The target, a polymerase nucleotidyl transferase domain-containing protein from an unclassified Planctomycetota bacterium, posed a problem of mixed chemistry. Its site set aromatic rings among acidic and basic side chains, so a binder had to cover nonpolar surface without leaving charged groups cut off from both water and partners.

Target sequence: MRELHAWAAELRKRRPEVQKVGLFGSYATDTYGPRSDADLLIILRASDKPFRDRIPEFLPAGLSVPCDVFPYTTDEIESLQRDGSPWIKHILKEVLWL

Starting nanobody (VHH), 119 residues: QVQLQESGGGLVQAGGSLRLSCAASGTISGYSAMGWYRQAPGKQREWVAGILRGGRAFYADFVKGRFTISRDNAKNTVFLQMNSLKPEDTAVYYCNRGFPGGVDEDDPWGKGTQVTVSS

This is the structural model for those sequences.
């Protein structure tokens, strides 16, 4: 947890488009095991890249845990919420903001 | 590169079951979430279910407990167990990266696997 908070703080300084960084999945629900990923929701104010090209830009390097990243824009999050997406509803209920 | 091969579809009576498989390279073996989508004729492709690398699963509301997504990370394979099938489940089923908004229009798709549920 401390390592992820430090990384998120540095990311927000390094990347001005990053609005919020959140942790969800097994780390957020305290159900993680030895091979568990940290699942990271990254909210961007905007992006001119397709989702697939954002992923490598935001993957943490050198952390002690494996990470998976989900870098959505605010517009994409709002659209998923308007559509009633079960995916985004579940994540936002459990997310721990870093 | 991601290469996607769906299988396990077929013709089944209403109330029946099918197990779909997806063989993928690259993205499943790592820290990537995977999922299932479906497309009926004349309709838009819709998300069905997703699974995080750690095994946590999410489902569209219409699934209502009838489907179970799972994965075998050692074999780079994702599965969809489909029970209590209804005619409205008839569609071509596809796997891809696991969550709505996370698959771009230009992303590669497999051929899919046809599921046909007769009444």
């Amino acid at each position: 947890m401390r390592e992820l908070h430090a990384w998120a703080a540095e990311l927000r300084k390094r990347r001005p488009e990053v609005q919020k960084v959140g942790l969800f999945g097994s780390y957020a629900t305290d159900t993680y095991g030895p091979r568990s990923d940290a699942d990271l929701l990254i909210i961007l104010r905007a992006s001119d890249k397709p989702f697939r090209d954002r992923i490598p830009e935001f993957l943490p390097a050198g952390l002690s845990v494996p990470c998976d990243v989900f870098p959505y824009t605010t517009d994409e999050i709002e659209s998923l919420q308007r559509d009633g997406s079960p995916w985004i509803k579940h994540i936002l209920k459990e997310v721990l903001w870093l | 590169q991601v290469q996607l091969q769906e299988s396990g579809g077929g013709l089944v009576q209403a109330g029946g079951s099918l197990r779909l498989s997806c063989a993928a390279s690259g993205t499943i073996s790592g820290y990537s979430a995977m999922g299932w989508y479906r497309q009926a004729p004349g309709k838009q492709r819709e998300w069905v279910a997703g699974i995080l690398r750690g095994g946590r699963a999410f489902y569209a509301d219409f699934v209502k407990g009838r489907f179970t997504i799972s994965r075998d990370n050692a074999k780079n394979t994702v599965f969809l167990q489909m029970n209590s099938l209804k005619p409205e489940d008839t569609a071509v089923y596809y796997c891809n990266r696991g969550f709505p908004g996370g698959v771009d229009e230009d992303d590669p798709w497999g051929k899919g696997t046809q599921v046909t549920v007769s009444s």

All structures and outcomes here were predicted by a model, and none came from an experiment. Numbering runs sequentially along each chain and follows no antibody scheme. Each variant was made from the best design so far and compared with it, and its edits were carried forward only where stated.

## Variant 1

Ser32→Gly/Ala33→Arg/Leu52→Glu/Arg97→His, spanning all three CDR loops, scored far below the starting design. Binder Ala33 had rested on target Phe70, and binder Leu52 on target Phe24, Asp39, Phe70 and Trp87. Placing charges against this largely aromatic patch was probably costly, but the variant could not be placed reliably on the target, and no single edit could be blamed.

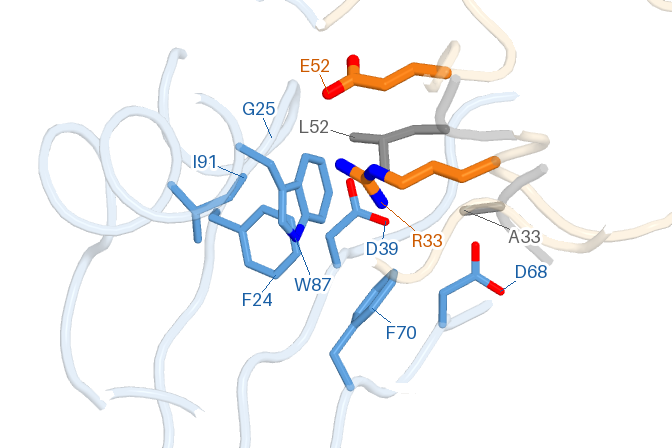
Ala33→Arg and Leu52→Glu near target Phe24, Asp39, Phe70 and Trp87, with old side chains gray, new ones orange and target residues blue. These views use one predicted model apiece and draw its polar contacts as dashes; a bond that most other predictions lack is treated as absent in the text.

## Variant 2

Leu52→Val, in CDR2, was predicted to weaken binding greatly. Valine is nonpolar but shorter than leucine, and no dependable complex emerged. In this design, leucine's reach toward target Phe24 and Asp39 may have been needed to seat the loop.

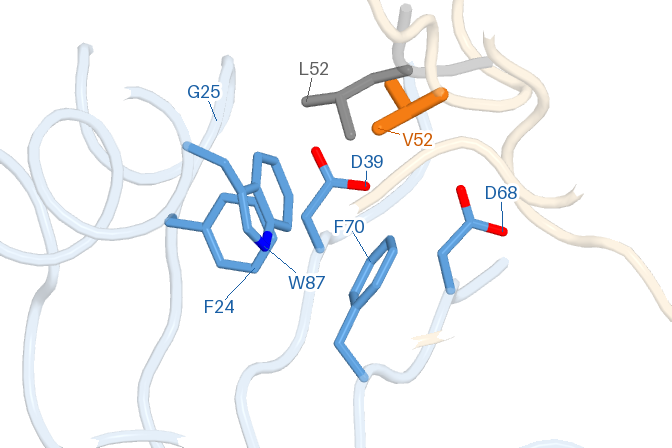
Leu52→Val among target Phe24, Asp39, Phe70 and Trp87.

## Variant 3

With Phe58→Ile in CDR2, the design scored below the start. Isoleucine met the same target residues, Trp87 and His90, though perhaps less fully than a flat ring. Elsewhere, binder Ser32 settled against target Asp68, while binder Arg53 left target Asp37.

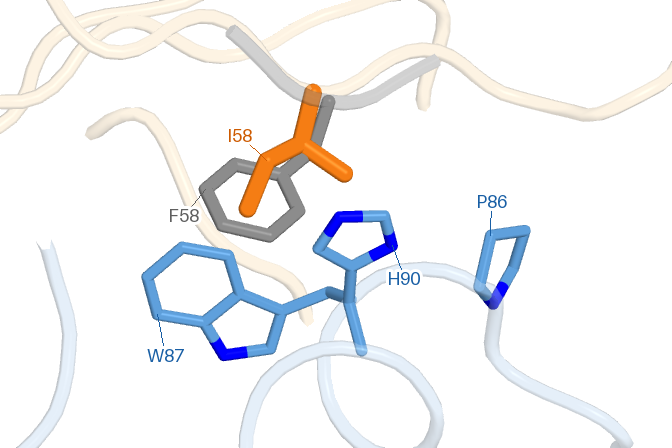
Phe58→Ile beside target Pro86, Trp87 and His90.

## Variant 4

Leu52→Ile/Arg56→Lys/Asp104→Gln/Asp107→Tyr was predicted to be very harmful. The two CDR3 aspartates had formed salt bridges with target Arg52, which neutral replacements could not do. That loss was a plausible cause, but CDR2 changed too, and there was no trustworthy structure to inspect.

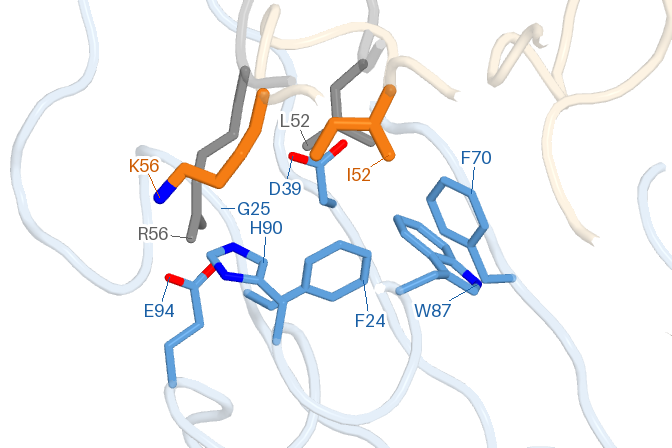
Leu52→Ile and Arg56→Lys with target Phe70, Trp87, His90 and Glu94.

## Variant 5

The CDR3 pair Pro100→Lys/Asp107→Asn scored far below the start. Binder Pro100 had lain against target Trp87, its backbone hydrogen-bonded to target Tyr72. A flexible lysine may have loosened the loop while asparagine removed a charge facing target Arg52, though the new binding geometry was too uncertain to confirm either effect.

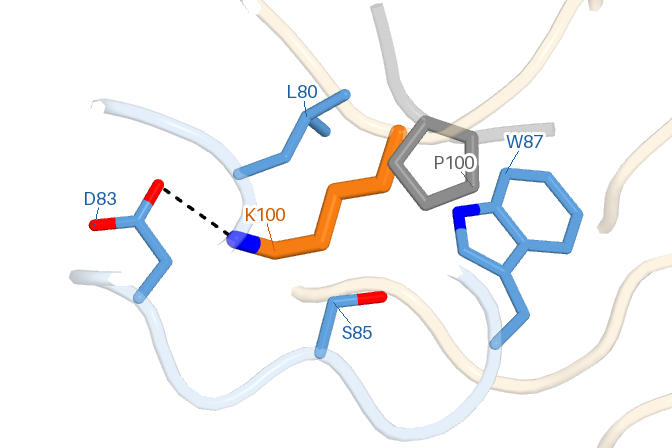
Pro100→Lys near target Leu80, Asp83, Ser85 and Trp87.

## Variant 6

Arg56→Phe/Asp106→Leu was predicted to weaken binding. Binder position 56, in CDR2, traded a salt bridge with target Glu94 for contact with target Gly25 and Ser26, while Leu106 in CDR3 found no lasting partner. The nanobody shifted, losing contacts that included the hydrogen bond from its Asp104 to the backbone of target Arg52. The new packing apparently did not repay these losses.

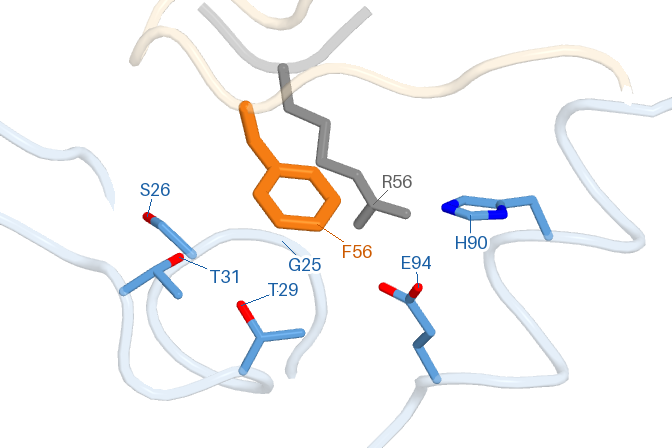
Arg56→Phe beside target Gly25, Ser26, His90 and Glu94.

## Variant 7

Phe58→Ile/Phe99→Pro scored below the starting design. In CDR3, proline retained the contacts with target Phe70 and Trp87 and added target Phe51. However, binder Ala33 and Arg53 drew away from target Phe70 and Asp37 respectively, and binder Arg97 approached the like charge of target Arg52. Since Ile58 had been unfavorable alone, proline's own effect remained unclear.

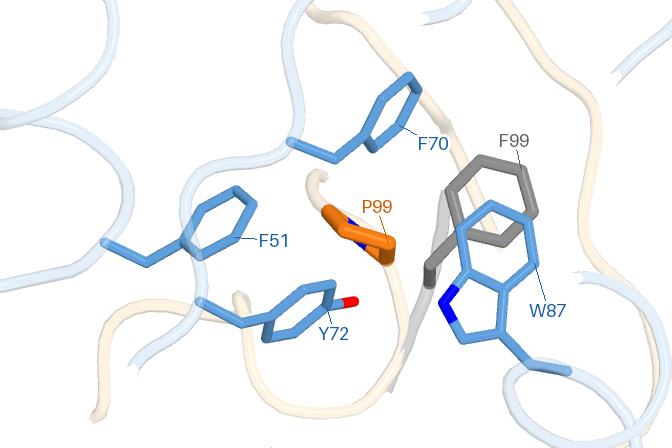
Phe99→Pro among target Phe51, Phe70, Tyr72 and Trp87.

## Variant 8

Tyr31→Trp/Ser32→Leu/Gly101→Ser/Asp104→Gln was predicted to be harmful. The nanobody moved, and Leu32 in its CDR1 gained contact with target Ile55, Asp68 and Phe70. Binder Gln104 still touched target Pro50, but lacked aspartate's salt bridge to target Arg52 and its hydrogen bonds to the backbone of target Phe51 and Arg52. Losing this polar anchor may have outweighed the added packing.

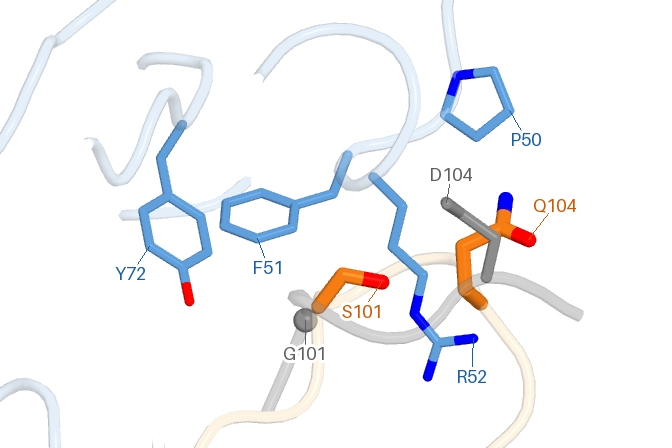
Asp104→Gln and Gly101→Ser with target Pro50, Phe51, Arg52 and Tyr72.

## Variant 9

Ser29→Ile/Arg56→Tyr/Phe58→Ile/Phe99→Pro scored above the start, and all four edits were carried forward. Binder Tyr56 lay against target Gly25, Ser26 and Glu94 and hydrogen-bonded to target His90 and Glu94, combining a ring's packing with a polar tip. Binder Arg53 also gained a hydrogen bond to the backbone of target Cys67.

Only Ile29 and Tyr56 distinguished this design from variant 7. Because Ile29, in CDR1, had no persistent contact with the target, tyrosine was the likelier source of the gain, although it was not isolated here.

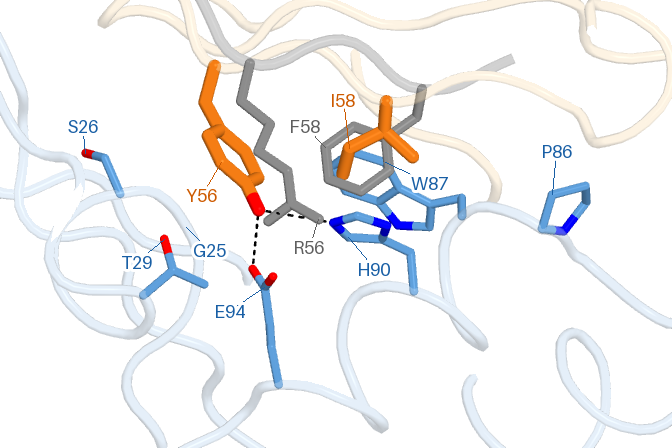
Arg56→Tyr and Phe58→Ile with target Gly25, Ser26, Trp87, His90 and Glu94.

## Variant 10

Ala33→Thr, in CDR1, was predicted to be helpful and was kept. Alanine had only grazed target Phe70, and threonine brushed target Asp68, Phe70 and Trp87. The larger side chain may have filled a little space, but such faint contacts did not clearly explain the gain.

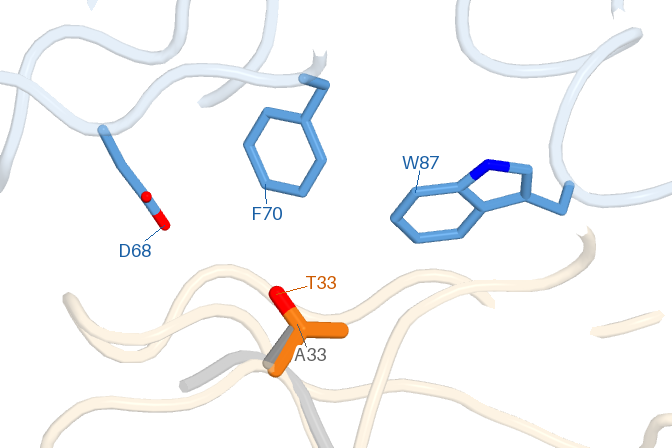
Ala33→Thr near target Asp68, Phe70 and Trp87.

## Variant 11

Tyr56→Phe/Arg97→Lys/Gly102→Arg/Asp104→Thr scored far below the best design so far. Lacking the hydroxyl, binder Phe56 stayed on target Gly25 and Ser26 but lost the hydrogen bonds to target His90 and Glu94. Binder Thr104 gave up the salt bridge with target Arg52. Together these losses probably outweighed any relief from removing binder Arg97 from beside that same positive charge.

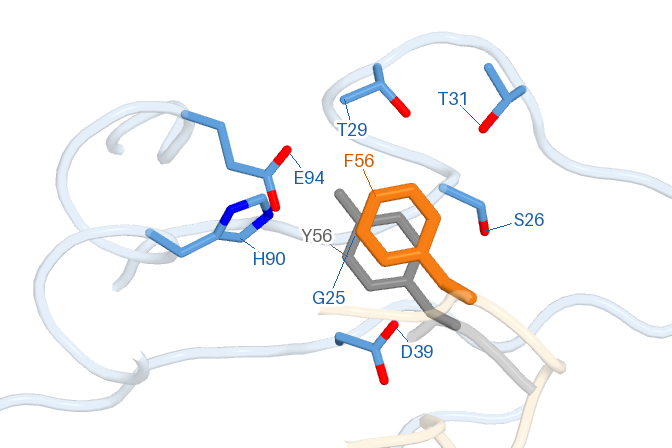
Tyr56→Phe beside target Gly25, Ser26, His90 and Glu94.

## Variant 12

The single CDR3 edit Gly102→Leu was predicted to weaken binding sharply. Glycine had scarcely reached target Phe51, whereas leucine pressed against target Phe51, Tyr72 and Glu76, so lost contact was not the explanation. The loop may have needed glycine's small size or backbone freedom.

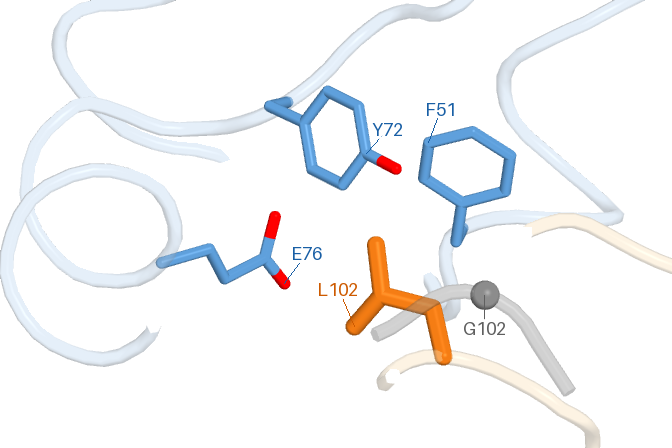
Gly102→Leu with target Phe51, Tyr72 and Glu76.

## Variant 13

Tyr56→Asn/Pro100→Met scored far below the best design so far, with no credible bound arrangement. Asparagine was probably too short to span the target from Gly25 to Glu94 as tyrosine had, and methionine lacked proline's rigidity beside target Tyr72 and Trp87. Either edit could have been responsible.

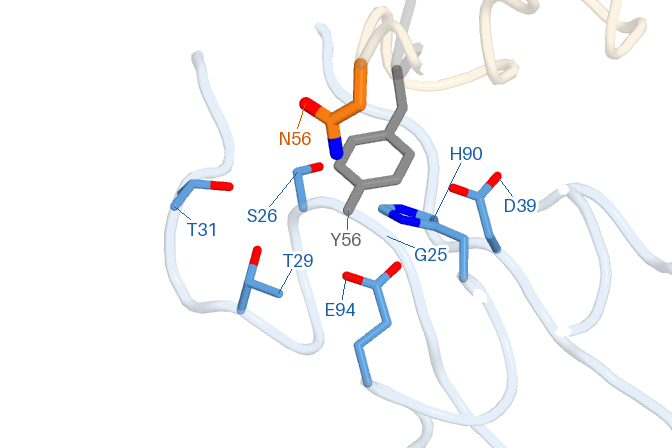
Tyr56→Asn near target Gly25, Ser26, His90 and Glu94.

## Variant 14

Ile58→Ser was predicted to be highly harmful. Isoleucine had covered parts of target Trp87 and His90, while the small, polar serine only skimmed Trp87. This suggested that the position needed nonpolar bulk against those rings.

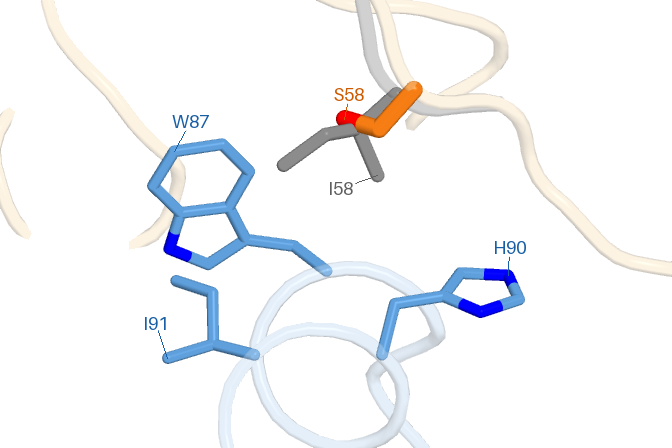
Ile58→Ser beside target Trp87, His90 and Ile91.

## Variant 15

The reversion Tyr56→Arg scored far below the best design so far. Arginine formed a salt bridge with target Glu94 and a hydrogen bond to target His90, but did not cover target Gly25 and Ser26. Binder Leu52 also lost contact with target Phe24 and Asp39. This edit isolated tyrosine's advantage and suggested that charge pairing could not replace the ring's fit.

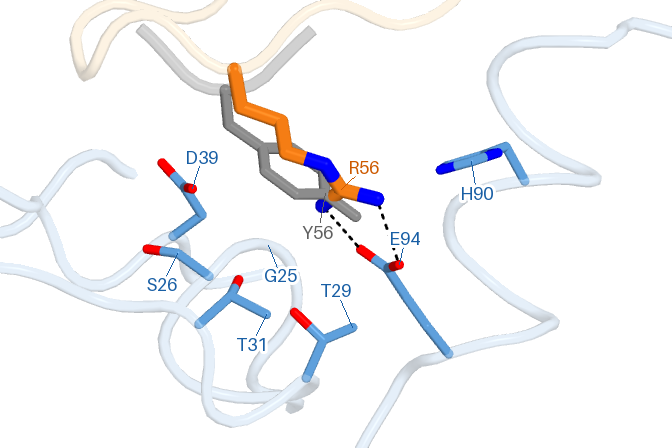
Tyr56→Arg with target Gly25, Ser26, His90 and Glu94.

## Variant 16

Pro99→Gly was predicted to weaken binding severely. Proline had nestled among target Phe51, Phe70 and Trp87, and without it no reliable complex was found. Glycine removed the nonpolar ring and probably loosened CDR3 as well.

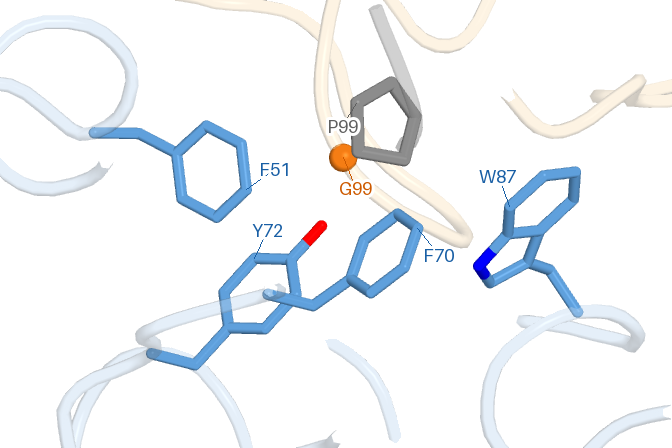
Pro99→Gly among target Phe51, Phe70, Tyr72 and Trp87.

## Variant 17

Leu52→Val/Asp106→Gly scored above the best design so far, and both edits were kept. Binder Val52 held on to target Phe70 and Trp87 while giving up target Phe24 and Asp39, and binder Ile58 gained contact with target Ile91. Binder position 106 had no stable partner before or after.

The same valine had fared very poorly in variant 2. Intervening edits such as Tyr56 may have supported CDR2 enough to accommodate it, or Gly106 may have eased the shape of CDR3. The two edits' contributions could not be separated.

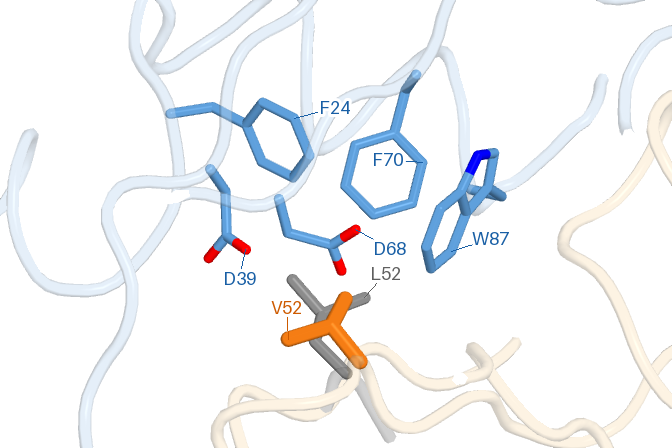
Leu52→Val near target Phe24, Asp39, Phe70 and Trp87.

## What the predictions favored

Variant 17 was the best design overall, scoring far above the start with a confidently modelled interface. It carried Ser29→Ile/Ala33→Thr/Leu52→Val/Arg56→Tyr/Phe58→Ile/Phe99→Pro/Asp106→Gly.

Final sequence: QVQLQESGGGLVQAGGSLRLSCAASGTIIGYSTMGWYRQAPGKQREWVAGIVRGGYAIYADFVKGRFTISRDNAKNTVFLQMNSLKPEDTAVYYCNRGPPGGVDEGDPWGKGTQVTVSS

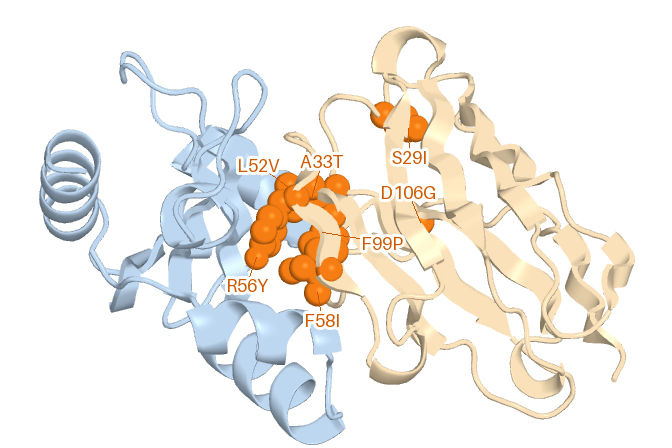
The whole final complex, with the target pale blue, the binder pale orange and side chains that differ from the start as orange spheres.

The predictions favored nonpolar cover around target Trp87, supplied by the binder's framework Trp47, CDR2 Val52 and Ile58, and CDR3 Pro99 and Pro100. Val52 and Pro99 also covered target Phe70, near which threonine was preferred to alanine at binder position 33. At binder position 56, the favored residue was tyrosine, offering both a ring for target Gly25 and Ser26 and hydrogen bonds to target His90 and Glu94.

Around that core, the best design paired opposite charges: binder Asp104 and Asp107 with target Arg52, and binder Arg53 with target Asp37. Variants that neutralized either aspartate, replaced Pro100 or put charges at binder positions 33 and 52 all scored lower, though always with several edits at once. The clearest things to avoid in the binder were a small polar residue at 58, glycine at 99, arginine in place of Tyr56 and a bulky residue at 102. Shortening position 52 to valine was favored only in the company of other edits.